# A helical minibinder against the small subunit of 3-isopropylmalate dehydratase

The starting design was a 63-residue minibinder that laid its first two helices against the small subunit of 3-isopropylmalate dehydratase from Bacillota, an enzyme of leucine biosynthesis. The structures and outcomes described here are computed predictions, plausible but not verified by measurement.

Target sequence, possibly one domain of the protein: MKISGKVVVYNHDNISTDQIIPGPYGYIKDMKEMAEHCLEGADRTLRERFRTVGNIFVAGSNFGCGSSREYAVIVLKESGVQAIVLKSAARIWYRNSVNLGLPVIFCQTLPDSIKEGEEIEIDLAAGTIREFATGVIHQGEGPSDFVMSMYKEGGIKPLMRKRVLGELPER

Starting binder: GREELFERFEKEFEVYMKFNDKLDENPDEIYELFQEFFDGLDEGEDDDDLLENFKRGVERLRQ

Co-folded model of the target and the binder:
Amino acid sequence: MKISGKVVVYNHDNISTDQIIPGPYGYIKDMKEMAEHCLEGADRTLRERFRTVGNIFVAGSNFGCGSSREYAVIVLKESGVQAIVLKSAARIWYRNSVNLGLPVIFCQTLPDSIKEGEEIEIDLAAGTIREFATGVIHQGEGPSDFVMSMYKEGGIKPLMRKRVLGELPER
Amino acid sequence: GREELFERFEKEFEVYMKFNDKLDENPDEIYELFQEFFDGLDEGEDDDDLLENFKRGVERLRQ
């Protein structure tokens, strides 16, 4: 599974779930409406940059720390984020990302070198990230086969539905 | 039939998500339980056995 796109870079550590979606906005029922406040606790410009610069988000270590909130993943998806490159993630946030089908690759080097708006290719199966402008290949950490199936199907609920109900295109 | 199995399985998954307030330090273990469920489904195992095995596995992970 390969994902290519331009990056929005916010190479900061310890971006909490409250920074991803501040607590007062957690009462909004409509996820598209809630997503209008995505990352408002970190940098108010990020949401617009996902529309105008790129759809791959790059951040630092311990992303998604704090409380276990599924909507801290949902708002990123609703904002148009297609994949995330991180140095590391909080375990609960990462599990929610996998369960909701938002691809994450771990990489220690890309966040420190990539510039906003540059294009990359994520090869999840190989666990690598290639910069188009330089040809540099970063070694990252790719998902297991099961997590890959979660990303391909868009999360655990679509995967469960497909496997249990047999909703394949051709049978 | 399979719609009932899906609803029961989805219910067990929601229970897992609600009661997992502790950080799950071994996320691969829960995904192995899903894989075991899917393998049993493909092998034609009984629906009640599939759900019971999945539920028991989830309960072990909460310890």

Much of the binder's contact was with a target helix running from I156 to L165. Binder helix 1 lined it with E3, L5, F6, F9, E10, F13 and E14, the last forming a salt bridge with target K157. From helix 2, F34 and F38 spanned that helix and target F146, L41 met V164, and D42 paired with R163. Farther along, binder Y31 lay against V98, F146 and V147, while Y16 and D24 made polar contacts with target R95.

Each step edited the current lead, meaning the best design so far, and was compared with it. Edits always refer to binder residues.

## The aromatic side chains of helices 1 and 2

The first step was F6Q. In helix 1, F6 rested against target M160, R161, V164 and L165. The variant was expected to be a weaker binder, and the starting design stayed the lead. The model could not place the variant reliably, so its contacts were unknown. A polar glutamine was probably a poor substitute for a broad ring on this largely hydrophobic patch.

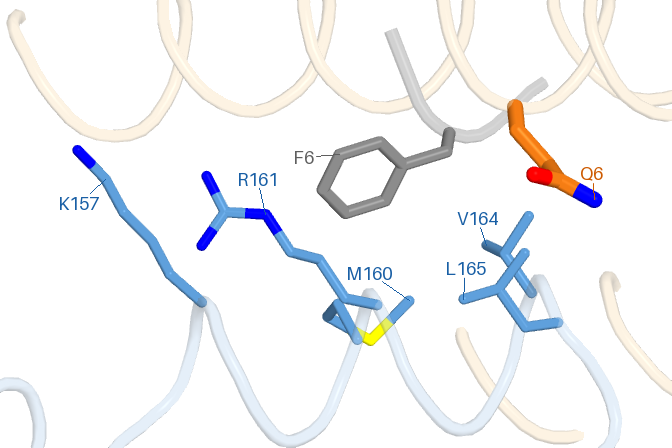
F6Q near target M160, R161, V164 and L165, with the old side chain gray, the new one orange and target residues blue. The close-ups each come from a single predicted structure, whose polar contacts are dashed; only those that persist from model to model count as bonds in the text.

Y31R changed the helix 2 tyrosine that lay against target V98, F146 and V147. It scored below the lead. No dependable binding arrangement emerged, but a likely explanation was that a flexible, charged arginine covered these nonpolar residues less well than an aromatic ring.

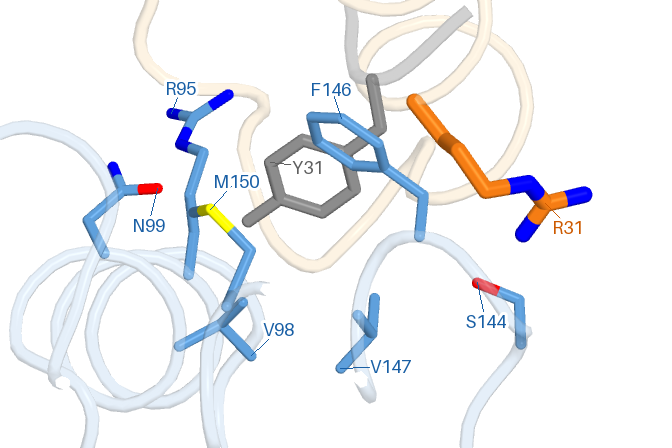
Y31R overlaid on the lead's pose, with target R95, V98, N99, F146, V147 and M150.

## Helix 1 beside target K157 and M160

Next came E10K, a charge reversal at a glutamate that touched target M160. The edit was predicted to weaken binding, and the variant's position on the target was uncertain. Target K157 was nearby, so the lysine may have introduced repulsion where an acid had been compatible.

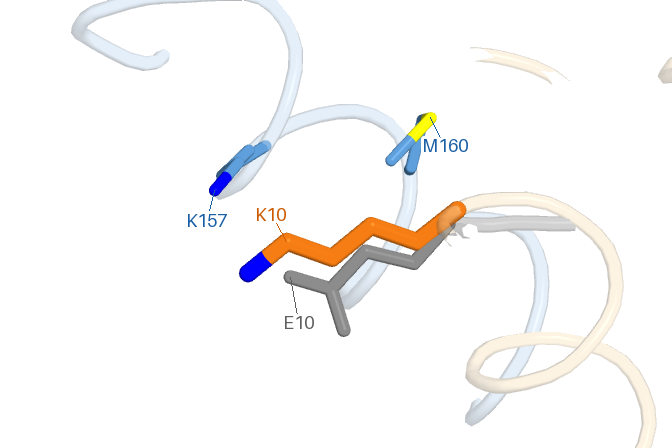
E10K overlaid on the lead's pose, beside target K157 and M160.

E10F replaced the same glutamate, still in contact with M160, with an aromatic residue. It scored about level with the lead and was not kept. The ring leaned on target K157 instead. Lysine has a long hydrocarbon stem, and contact with it may have made up for the lost negative charge.

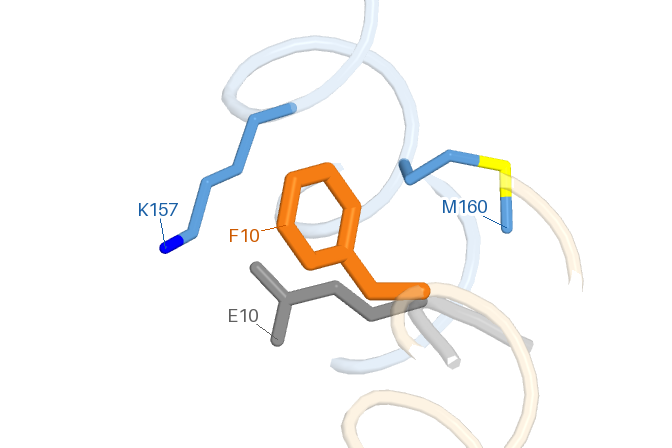
E10F beside target K157 and M160.

One position earlier, F9 also met target M160, and F9H exchanged it for histidine. This variant was expected to bind more weakly. Its placement was too uncertain to read contacts from. Histidine keeps a flat ring but is smaller and more polar, which probably suited the neighboring methionine less well.

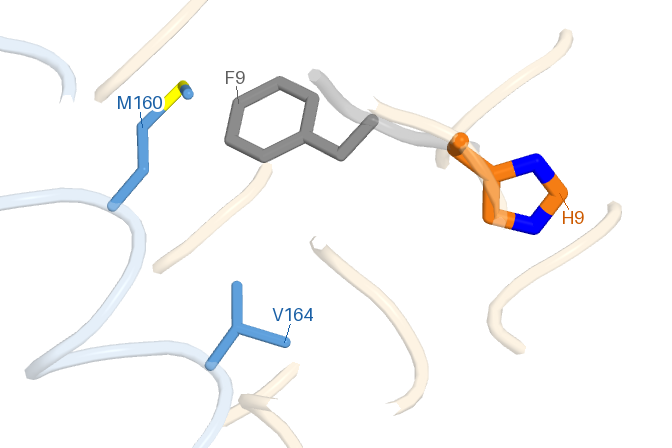
F9H overlaid on the lead's pose, near target M160 and V164.

## Helix 2 beside target V164

L41A shortened the helix 2 leucine that touched target V164. The model predicted weaker binding and gave no trustworthy picture of the complex. With only a methyl group, alanine may have fallen short of the valine or left a gap between the binder's own helices.

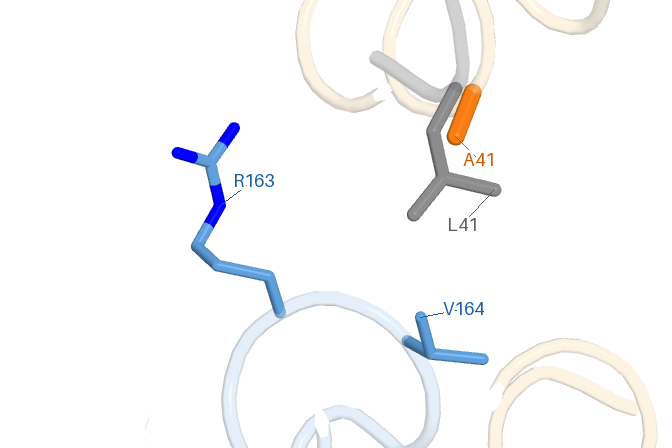
L41A overlaid on the lead's pose, near target R163 and V164.

L41F put a larger hydrophobic side chain at that same V164 contact. It scored below the lead, again without a reliable placement. Taken with the alanine result, this suggested that the site needed leucine's particular size and shape, and that being hydrophobic was not enough.

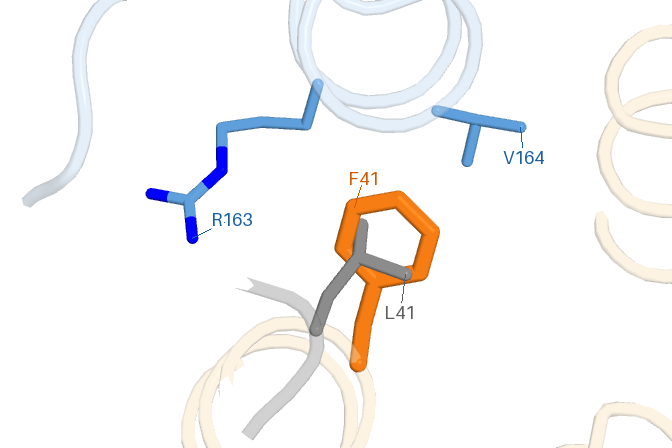
L41F near target R163 and V164.

## Along the length of helix 1

L23M edited a leucine at the end of helix 1 that had no consistent contact with the target. Predicted binding was essentially unchanged, and the lead stayed as it was. The methionine only grazed target R95, presumably too lightly to matter.

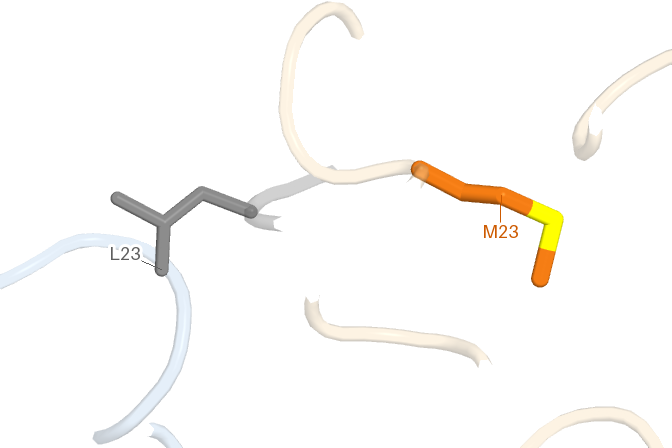
L23M, with the earlier binder overlaid on the new pose and no target residue close enough to draw.

In the middle of the helix, F13 lay against target I156 and K157, and F13W enlarged its ring. The variant scored about the same as the lead and was set aside. Tryptophan kept those contacts and also reached target N99. There seemed to be room for the extra bulk, but little reward for it.

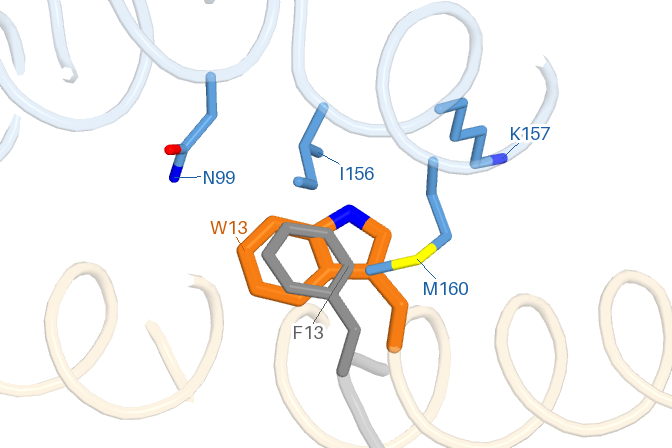
F13W among target N99, I156, K157 and M160.

R2Y changed an arginine at the start of the helix that just brushed target V164 and L165. It was predicted to weaken binding, and the model could not settle on a position for the variant. Such light contacts did not explain the loss, although arginine can offer hydrogen bonds to exposed backbone carbonyls at the end of a target helix.

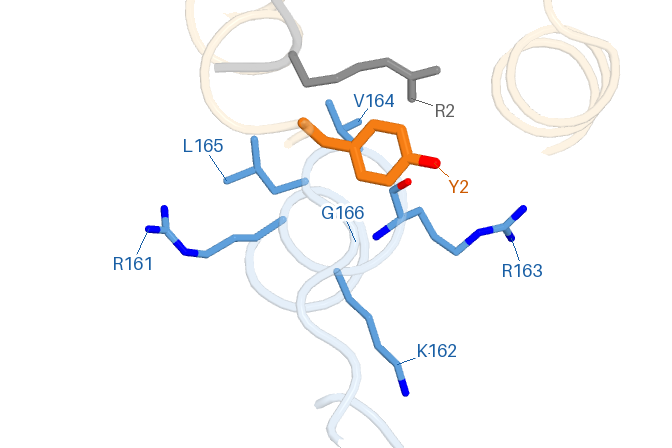
R2Y overlaid on the lead's pose, near target R161 through G166.

F6R returned to the phenylalanine lying against target M160, R161, V164 and L165. The result was expected to be a weaker binder, with no credible arrangement on the target. Like glutamine, arginine put a polar group on a hydrophobic patch, and here it also brought positive charge close to R161. Both results pointed to a need for nonpolar surface at position 6.

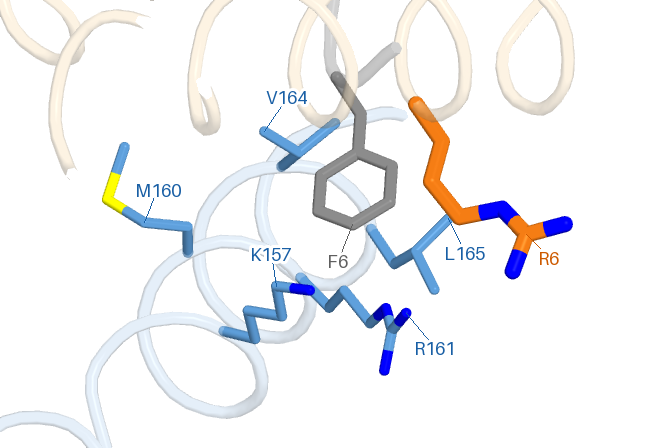
F6R near target K157, M160, R161, V164 and L165.

## Around target F146, I156 and V164

F34I replaced the helix 2 ring that touched target F146 and I156 with a smaller, branched side chain. It was predicted to strengthen binding and became the current lead. Isoleucine met the same target residues, so the contacts alone did not explain the gain. Its more compact shape may have let the surfaces settle together more comfortably.

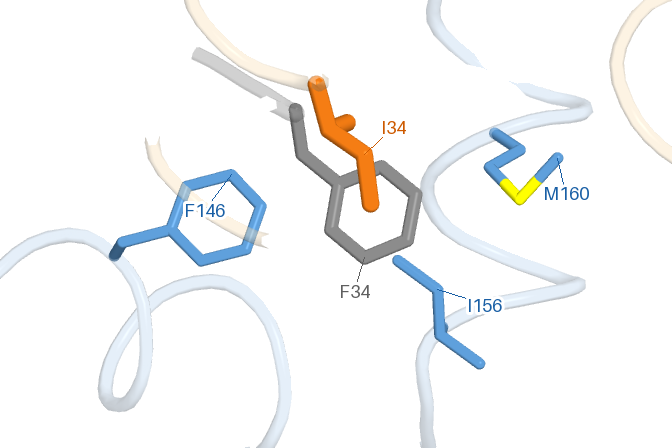
F34I beside target F146, I156 and M160.

On this new background, L5W enlarged the helix 1 leucine that contacted target V164. It scored below the current lead and could not be positioned with confidence. Tryptophan may have been too bulky for a space shaped around leucine.

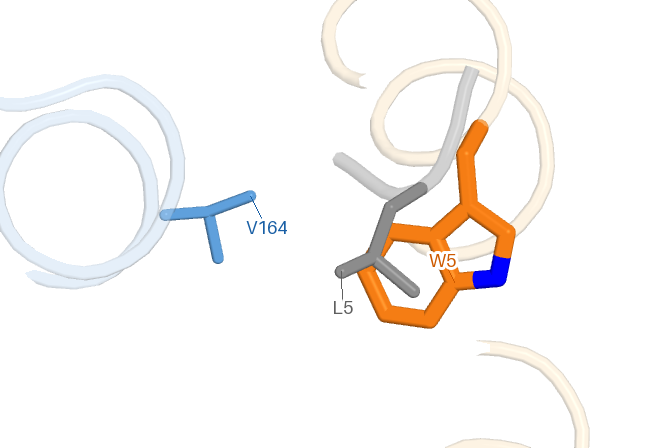
L5W overlaid on the lead's pose, beside target V164.

F13Y added a hydroxyl to F13, which in the current lead touched target I156 and M160. The change made no clear difference to predicted binding and was not carried forward. Tyrosine kept those contacts and formed a hydrogen bond to target N99, but binder E10 lost the packing and salt bridge it had with K157 in the lead. Gain and loss may have canceled. As with tryptophan, reaching N99 brought no net benefit.

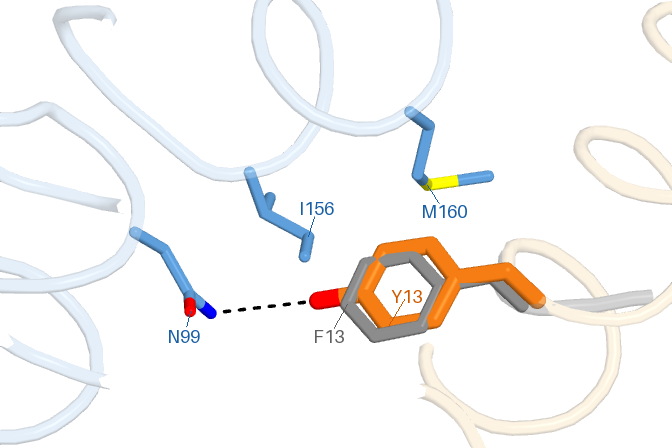
F13Y among target N99, I156 and M160.

L5I swapped the leucine against target V164 for its isomer. Weaker binding was predicted, even though isoleucine still touched V164. Isoleucine branches closer to the backbone and favors helices somewhat less than leucine does. Together with L5W, this suggested that position 5 was sensitive to shape as well as size.

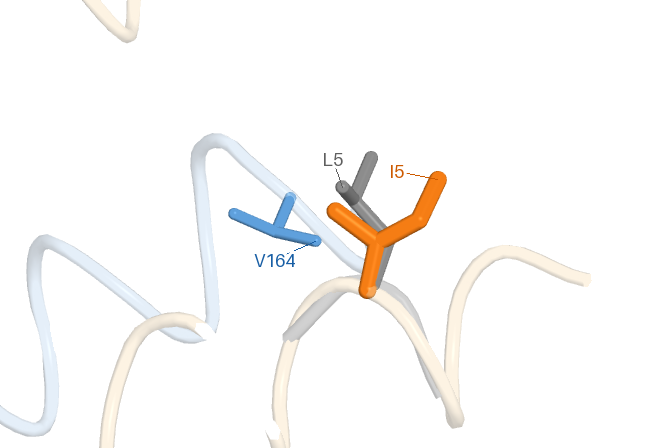
L5I beside target V164.

## The helix 1 face toward target K157, M160 and R95

E14D shortened the glutamate that formed a salt bridge with target K157. The variant was expected to be a stronger binder and took over as the current lead, carrying F34I/E14D. Aspartate kept the salt bridge, so no new partner accounted for the improvement. A shorter, less flexible side chain may have held the charge in a more favorable position.

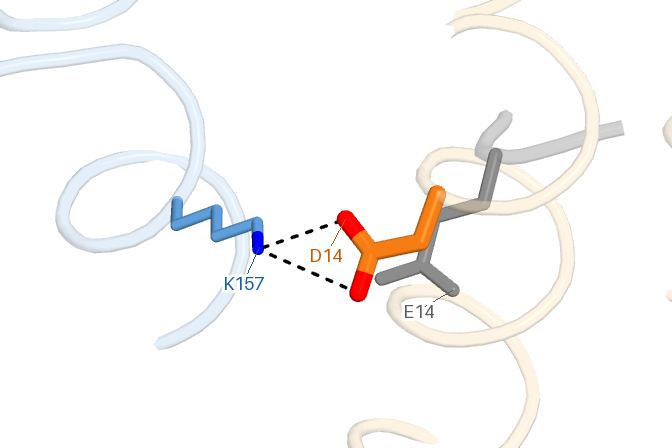
E14D beside target K157.

F9Y added a hydroxyl to a ring that now contacted both target M160 and V164. It scored far below the current lead. Tyrosine kept M160 but lost V164, while binder F13 lost M160 and Y31 lost target M150. New contacts from binder M17 to E70 and Q35 to F146, and a salt bridge from D39 to R171, did not compensate. The hydroxyl probably fitted poorly in nonpolar surroundings and shifted the binder, consistent with the earlier result for polar histidine.

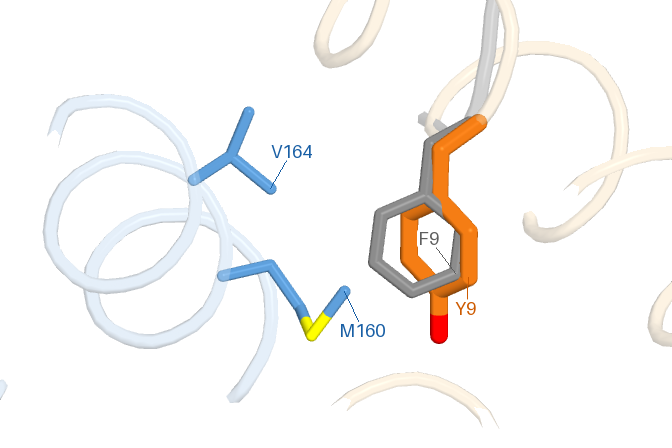
F9Y near target M160 and V164.

E10Q removed the charge from E10, which in the current lead lay along target K157 and formed a salt bridge with it. This edit was predicted to weaken binding. Glutamine stayed against K157 without the salt bridge. Elsewhere, binder N20 gained hydrogen bonds to target R95 and Y31 gained contact with V98, but these were not enough. The acid's attraction to K157 seemed to matter, and glutamine lacked the broad ring that may have compensated in E10F.

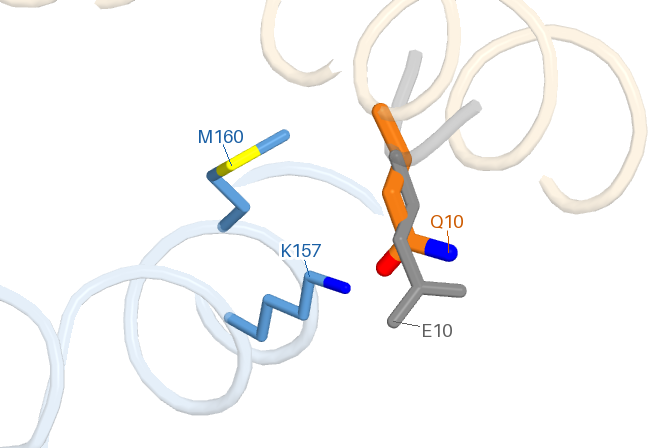
E10Q beside target K157 and M160.

N20A trimmed a helix 1 asparagine that had no stable target contact in the current lead. The variant scored far above that design and became the new lead. Alanine itself only skimmed target R95, but binder D21 gained a salt bridge with that arginine and P27 came to rest against it. The benefit was therefore probably indirect: a small, helix-favoring residue may have steadied this stretch and made room for its neighbors to engage R95.

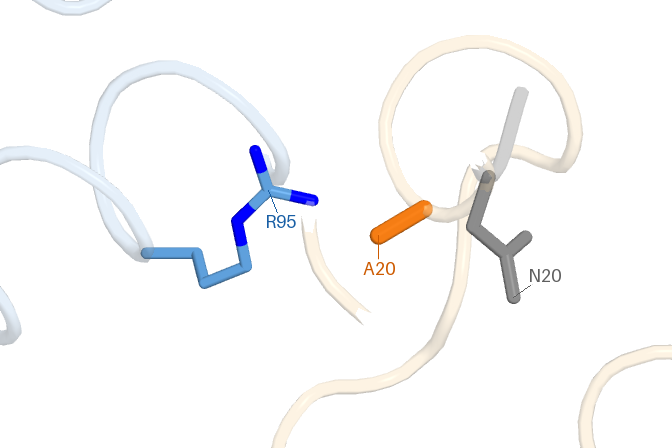
N20A near target R95.

## The resulting complex

The best design carried E14D/N20A/F34I. It was expected to be a much stronger binder than the starting design, and its interface was modelled with confidence.

Final binder: GREELFERFEKEFDVYMKFADKLDENPDEIYELIQEFFDGLDEGEDDDDLLENFKRGVERLRQ

The hydrophobic contacts along target I156 to L165 remained, flanked by salt bridges from binder E10 and D14 to K157 and from D42 to R163. Binder R2 made a hydrogen bond to the backbone of V164. At the other end, M17, D21 and P27 gathered around target R95, while Y31 touched F146 and M150 and formed a hydrogen bond to N99.

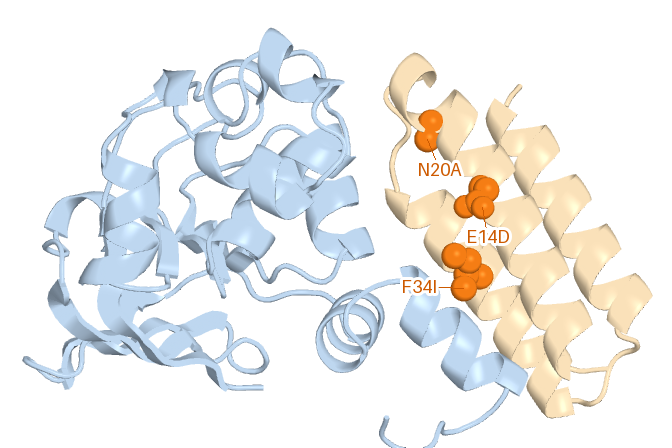
The whole final complex, with the target pale blue, the binder pale orange and the side chains that differ from the start as orange spheres.

## What this target wants from a binder

The predictions favored a closely fitted nonpolar surface over target F146, I156, M160, V164 and L165. On the binder, that meant phenylalanine at positions 6 and 9, leucine at 5 and 41, and isoleucine rather than phenylalanine at 34. Position 13 accepted all three aromatic residues tried, while position 31 did better with tyrosine than arginine. F38 contacted a broad part of this surface but was never edited.

Around that core, the predictions favored acids facing the target's basic residues: E10 and D14 at K157, D21 at R95 and D42 at R163, although the last two were not tested directly. Phenylalanine was a tolerated alternative at position 10. Alanine was preferred to asparagine at 20, and arginine to tyrosine at 2.

The edits to avoid were polar groups at positions 6 and 9, even a single hydroxyl at 9, changes of size or branching at 5 and 41, and lysine or glutamine at 10. Extra contacts did not by themselves improve predicted binding here. Every edit that did made a side chain smaller while preserving the main contacts.